# Nanobody designs against a Vibrio breoganii CRISPR-associated protein

The target was a CRISPR-associated protein from Vibrio breoganii, or possibly one domain of it.

Target sequence: MTTYLVTRHPATVDWILQQGIQVDINLEHLACLDQIKAGDVVIGVLPITIVCQLNELGAEYIHFGLNVPREFRGKEISLEDLERFSPRLETFFVQRGS

Starting nanobody, numbered sequentially along the chain: QVQLQESGGGLVQAGGSLRLSCAASGTIDSIRLMGWYRQAPGKERELVAGIFSDGSIKYADSVKGRFTISRDNAKNTVYLQMNSLKPEDTAVYYCAVVLRLSSSSSELPFYWGQGTQVTVSS

A model of the two together, with the target as the first chain:
Amino acid sequence: MTTYLVTRHPATVDWILQQGIQVDINLEHLACLDQIKAGDVVIGVLPITIVCQLNELGAEYIHFGLNVPREFRGKEISLEDLERFSPRLETFFVQRGS
Amino acid sequence: QVQLQESGGGLVQAGGSLRLSCAASGTIDSIRLMGWYRQAPGKERELVAGIFSDGSIKYADSVKGRFTISRDNAKNTVYLQMNSLKPEDTAVYYCAVVLRLSSSSSELPFYWGQGTQVTVSS
Repeated sequence: MTTYLVTRHPATVDWILQQGIQVDINLEHLACLDQIKAGDVVIGVLPITIVCQLNELGAEYIHFGLNVPREFRGKEISLEDLERFSPRLETFFVQRGS
Repeated sequence: QVQLQESGGGLVQAGGSLRLSCAASGTIDSIRLMGWYRQAPGKERELVAGIFSDGSIKYADSVKGRFTISRDNAKNTVYLQMNSLKPEDTAVYYCAVVLRLSSSSSELPFYWGQGTQVTVSS
């Protein structure tokens, strides 16, 4: 079992480590799914179509949620700011409707 | 290619002190994060203290005022000074380091120490 953290944001990495979660590798982007195997865990903010593909492979997806105020959108967020934006981890399973 | 050397654990009486160290060696471009985690038997691993990529320092509430984390960047070494130790501090302590191995890498592997036992007797 390998736990991947997919993010370019240092504050997200810092926050995840504060939760005591054992991460094996941070990927600054997820270019392809070839390395992901059944039983792996992927933490990030990924499009639902990619999440669906991960779940089809038998991988677990954990979503990093954040309530970013409008004035901070598109900006690098410090750990201090991130902590005020309701960071949370939620597991999702995504399946195609048809 | 990267090695972590942990030291400083052991048995100590309540009220005593220990200093843990963790040195990272090998081919390293930069160190993003360094921290100490602990895991007592039957419990989940928890952050004890961390120095994060923005330079900020965080402590678990249970150790604030008693433990101090510090870093020697020239030696790629992180230290945890543990004072006023209590029996509930008994755990295996793990060094954790997040590194960039080269400036061109988009992957930042996490390295975990093998752990060092700290036992605090009453």

Every structure and binding outcome here came from prediction, and nothing was measured.

Design 1. The swap was S to Y at position 106, in the binder's CDR3, where the serine shared a backbone hydrogen bond with target E28. Predicted affinity fell. The variant could not be placed reliably on the target, so crowding by the large ring was only a possible cause.

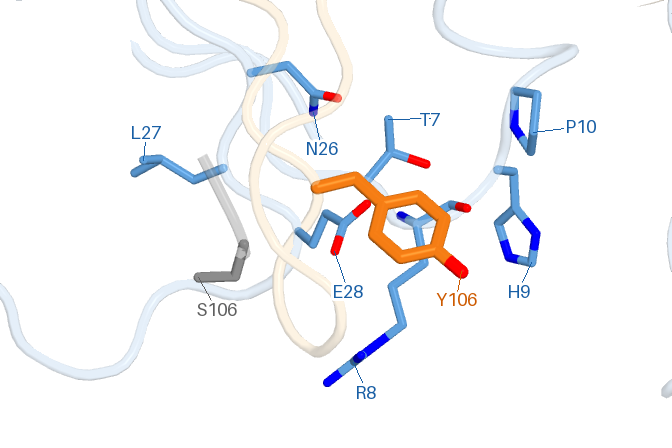
S to Y at position 106, overlaid on the earlier pose, with the old side chain gray, the new one orange and target residues, including N26, L27 and E28, blue. In every panel, a dashed line is a polar contact in that particular model; the text follows the consensus of the predictions, so the two can differ.

Design 2. S to T at position 53 (CDR2) was paired with L to Y at position 108 (CDR3). The serine had hydrogen-bonded to target D14; the leucine had lain against target N26 and E28, bonding to the N26 backbone. The predicted effect was neutral, and the baseline stayed. Binder Y108 added a hydrogen bond to target E28, but T53 let go of the target and binder R100 lost its salt bridge to E28. Gains and losses may have cancelled.

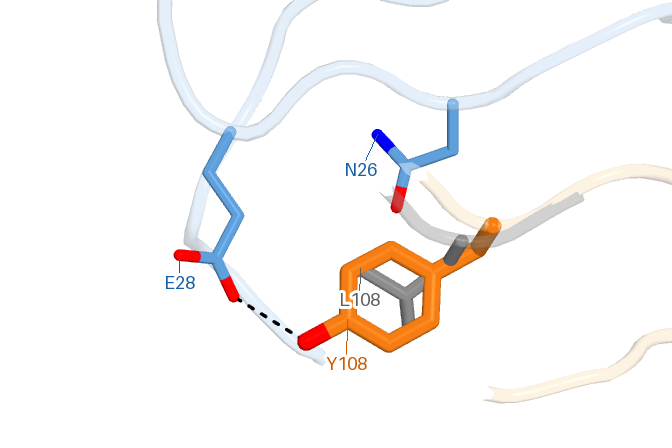
L to Y at position 108, with target N26 and E28.

Design 3. E to I at position 107 replaced a CDR3 glutamate that rested on target I25 and L27. The swap was computed to be unfavorable. Isoleucine would seem to suit those hydrophobic neighbors, but no dependable pose emerged to explain the result.

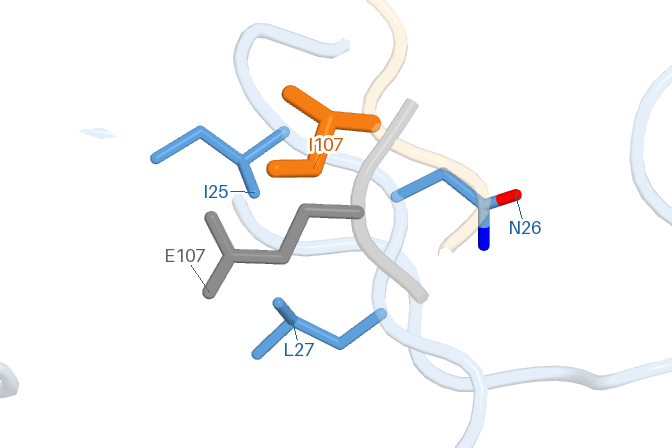
E to I at position 107, beside target I25, N26 and L27.

Design 4. In CDR2, F to K at position 52 exchanged a ring lying against target D14 and Q18 for a flexible, positively charged chain. The design scored below the baseline. Its placement was uncertain, though nearby target D14 evidently did not make charge an adequate substitute for the ring.

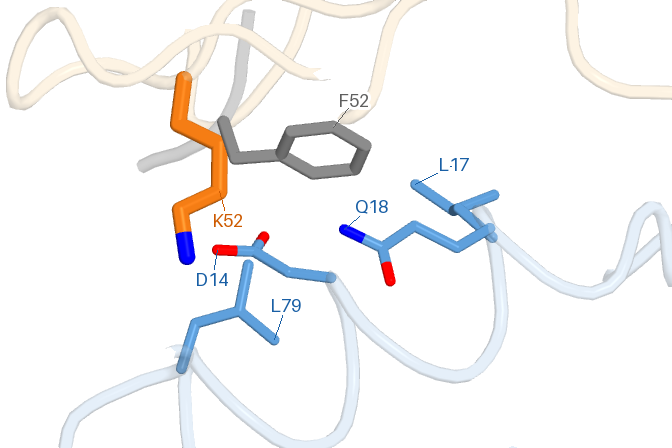
F to K at position 52, overlaid on the earlier pose, with target D14, L17, Q18 and L79.

Design 5. V to L at position 98 lengthened a CDR3 residue that grazed target L17. Predicted affinity rose, and this became the baseline. The leucine only brushed target V13 and N26. Binder K58 gained contact with target Q18 while packing on target L17 and N26 thinned, so the contacts offered no clear reason.

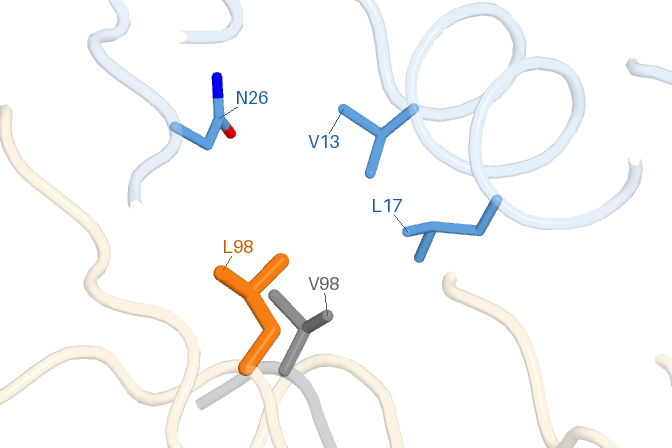
V to L at position 98, with target V13, L17 and N26.

Design 6. F to G at position 52 removed the side chain that covered target D14 and Q18. The predicted effect was negative. Glycine made no lasting contact and the nanobody sat differently on the target, suggesting that the ring helped set its orientation.

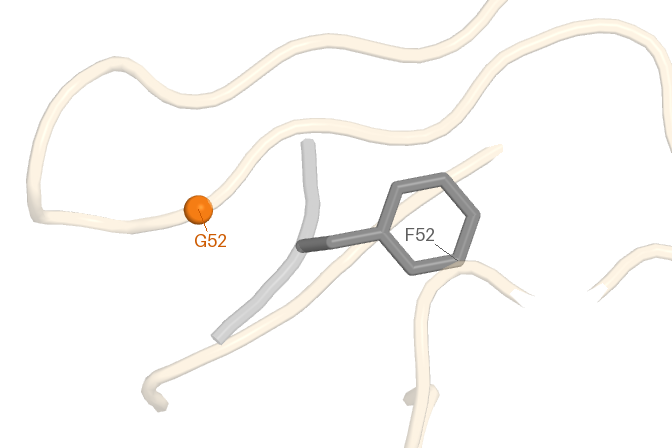
F to G at position 52, with the old binder overlaid on the new pose.

Design 7. This design combined L to F at position 33 (CDR1) with D to G at position 54 (CDR2). The leucine had touched target L17, and the aspartate had sat near the like charge of target D14. The pair was computed to be favorable and was carried forward. Binder F33 stayed on target L17, now joined by binder F52, while G54 made no stable contact. Better hydrophobic cover, relief of charge repulsion or both could have been responsible.

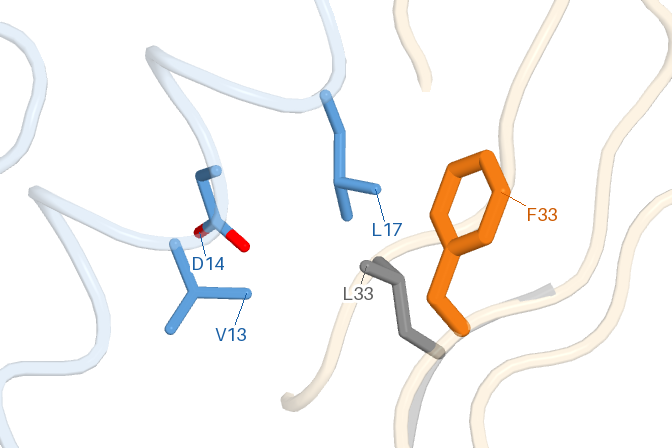
L to F at position 33, with target V13, D14 and L17.

Design 8. E to H at position 107 put an imidazole ring where glutamate had met target I25 and L27. Predicted affinity fell. Histidine touched the same residues, so the contacts left the drop unexplained.

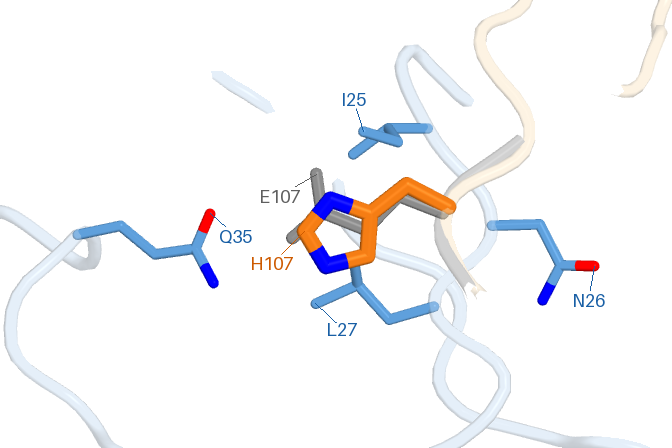
E to H at position 107, with target I25, N26, L27 and Q35.

Design 9. F to P at position 33 replaced the CDR1 ring on target L17. The result scored below the baseline. Proline still reached L17, but binder R32 lost its hydrogen bond to the target P10 backbone and its salt bridge to target D14, which bonded to binder S53 instead. Proline's constrained backbone may have shifted the neighboring arginine.

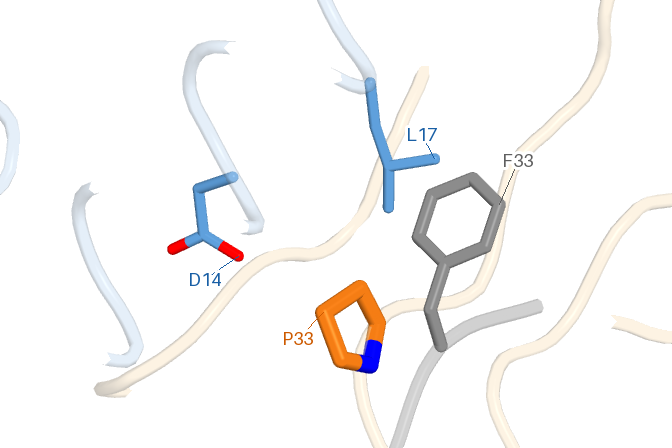
F to P at position 33, beside target D14 and L17.

Design 10. P to V at position 109 changed a CDR3 residue in faint contact with target D24 and I25. The predicted effect was positive, and the swap was kept. Valine only skimmed D24, but nearby contacts rearranged: binder L108 moved its packing from target E28 to N26, binder S106 traded its hydrogen bond with E28 for packing, and binder R100 lost its salt bridge. Removing proline perhaps let the loop settle better.

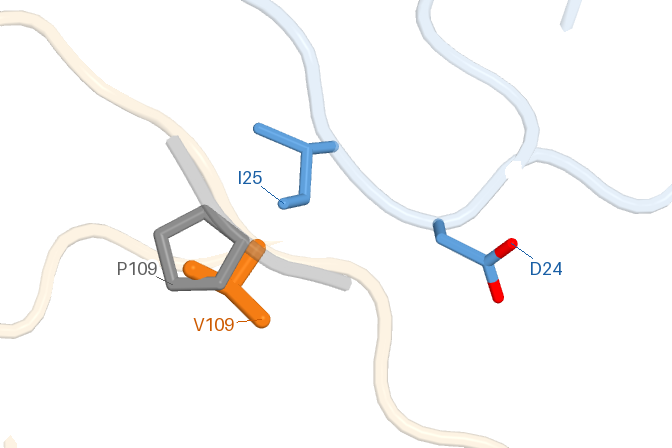
P to V at position 109, with target D24 and I25.

Design 11. S to R at position 102 added a charge at a CDR3 site with no consistent target contact. Predicted affinity was essentially unchanged, and the swap was not kept. Arginine found no partner either, which probably explained its lack of effect.

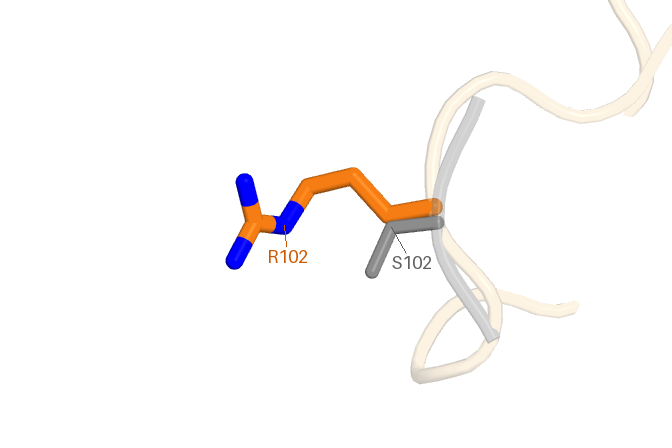
S to R at position 102, with no target residue close enough to show.

Design 12. R to N at position 32 (CDR1) came with E to A at position 107. The arginine had bonded to the target P10 backbone and formed a salt bridge with target D14; the glutamate had lain on target I25 and L27. The design scored about level with the baseline, which was retained. Asparagine lost the arginine's contacts, and alanine reached only I25. New packing of binder F52 on target Q18 and binder V109 on target I25 may have compensated.

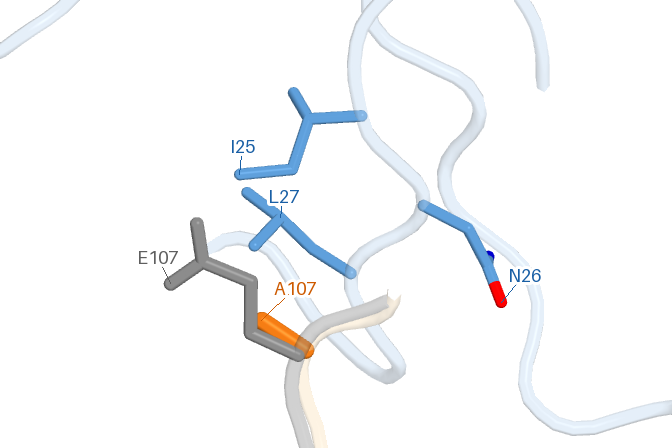
E to A at position 107, with target I25, N26 and L27.

Design 13. CDR3 received S to P at position 105 and V to I at position 109. The serine had no regular partner, and the valine had just reached target D24. Together the swaps were computed to be unfavorable. Isoleucine settled against target I25 and proline stayed clear, while binder K58 lost target Q18 and binder S106 lost target E28. Either a stiffer loop or the added bulk could have disturbed the fit.

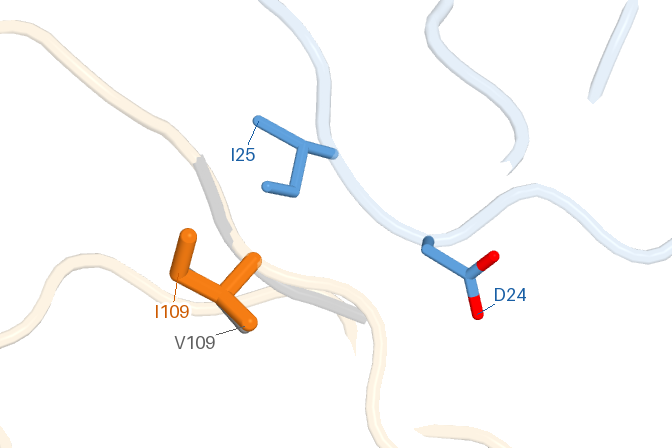
V to I at position 109, beside target D24 and I25.

Design 14. S to G at position 30 trimmed a CDR1 residue outside the interface. The predicted effect was negligible, leaving the baseline in place. Glycine also stayed off the target, so there was probably little to gain or lose.

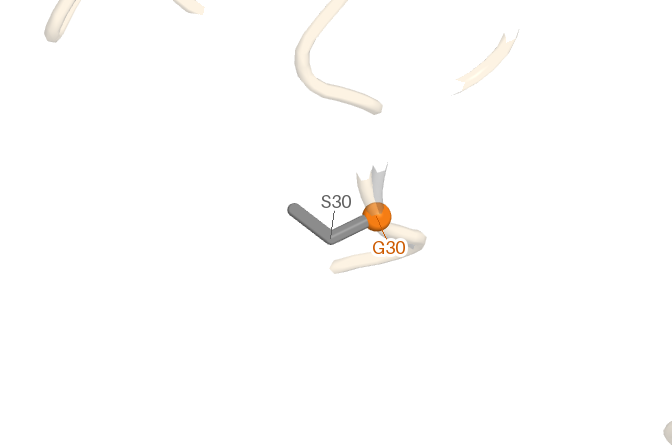
S to G at position 30, with no target residue in range.

Design 15. The swaps were D to Y at position 29 (CDR1) and S to G at position 106. Of the old residues, only the serine had a steady contact, with target E28. Predicted affinity held about even, and neither swap was adopted. Tyrosine did not engage the target, and glycine lightly touched target N26 and E28, suggesting that the serine side chain contributed little.

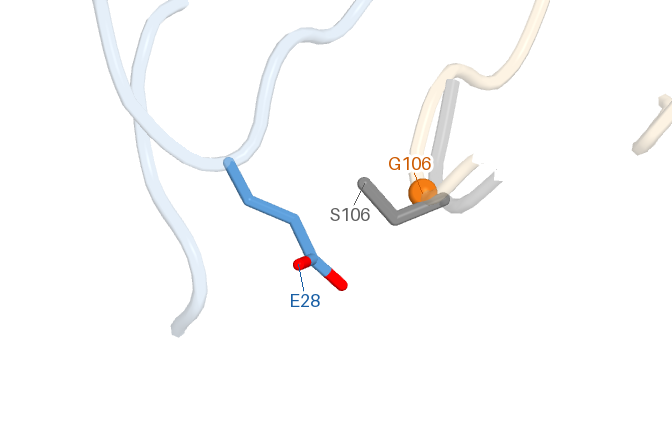
S to G at position 106, with target E28.

Design 16. L to V at position 98, a return to the starting residue, accompanied E to I at position 107. In the baseline, the leucine rested on target L17 and the glutamate on target I25 and L27. The design scored above the baseline and replaced it. Valine only grazed L17, isoleucine kept the glutamate's partners, and binder R45 gained contact with target G20. A hydrophobic side chain plausibly suited I25 and L27, but the same swap had been unfavorable in design 3, also with valine at 98. Any benefit from isoleucine therefore seemed to depend on the swaps kept in between, and neither member of this pair could be credited alone.

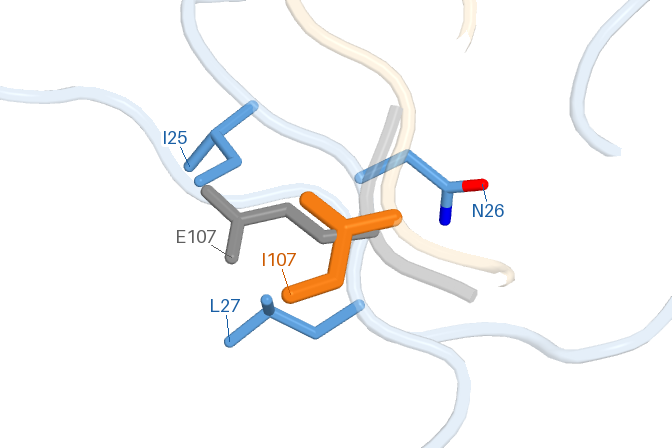
E to I at position 107, with target I25, N26 and L27.

Design 17. F to M at position 110 replaced a CDR3 ring nestled among target L17, V23, D24 and I25. Predicted affinity fell sharply. Methionine preserved the backbone hydrogen bond to D24 but packed only against L17 and V23. In the binder's framework, R45 lost target G20 and W112 lost its bond to the target V23 backbone. The slimmer chain probably could not fill the ring's space.

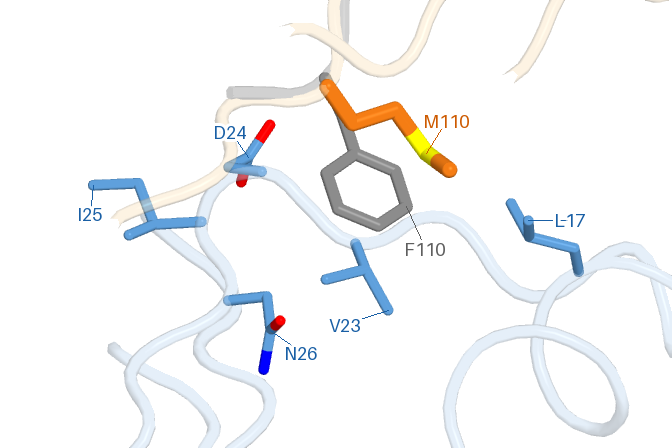
F to M at position 110, among target L17, V23, D24, I25 and N26.

Design 18. F to I at position 52 put a branched aliphatic chain in place of the ring, which by then lay over target D14 and L17. The design scored far below the baseline. Isoleucine held no contact with the target, and binder K58 came away from target Q18. Taken with the lysine and glycine results, this suggested that the site needed the ring's reach and flat face, beyond simple hydrophobicity.

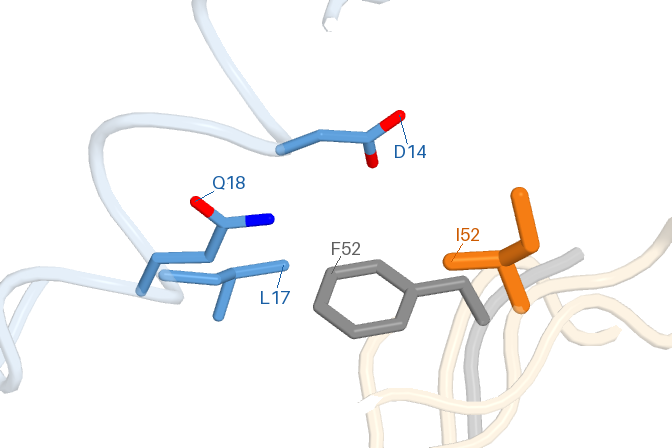
F to I at position 52, with target D14, L17 and Q18.

Design 16 was the best overall, with predicted affinity far above the start and a confidently modelled interface. It carried L to F at position 33, D to G at position 54, E to I at position 107 and P to V at position 109.

Final sequence: QVQLQESGGGLVQAGGSLRLSCAASGTIDSIRFMGWYRQAPGKERELVAGIFSGGSIKYADSVKGRFTISRDNAKNTVYLQMNSLKPEDTAVYYCAVVLRLSSSSSILVFYWGQGTQVTVSS

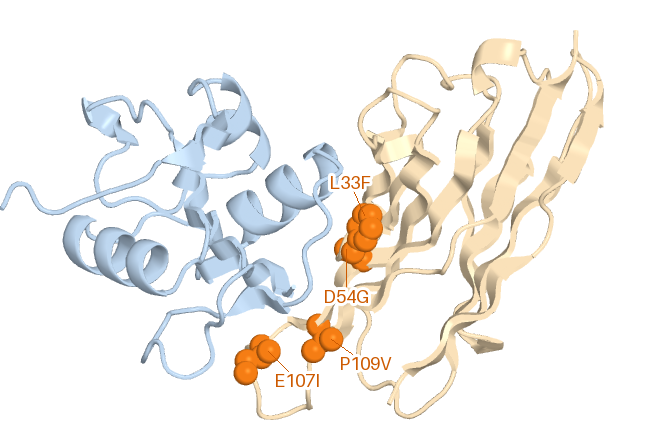
The final complex, with the target pale blue, the binder pale orange and side chains that differ from the start as orange spheres.

Against this target, the predictions favored aromatic cover around the helical target residue L17. Binder F52 and F110 carried the interface most clearly, since every replacement tried was unfavorable, and binder F33 and Y37 shared that patch. Binder L108 and F110 also made backbone hydrogen bonds to target N26 and D24, while framework R45 and W112 held target G20, Q22 and V23. The framework contacts were never tested by swaps.

The predictions also favored valine over proline at binder position 109. With less certainty, because each arrived with another swap, they favored phenylalanine at 33, an uncharged residue at 54 near target D14, and isoleucine at 107 once the other swaps were present. They argued against losing the ring at 52 or 110, and against proline at 33, tyrosine at 106, histidine at 107, and proline at 105 combined with isoleucine at 109. Designs that altered the noncontacting binder positions 29, 30 and 102 showed little predicted change.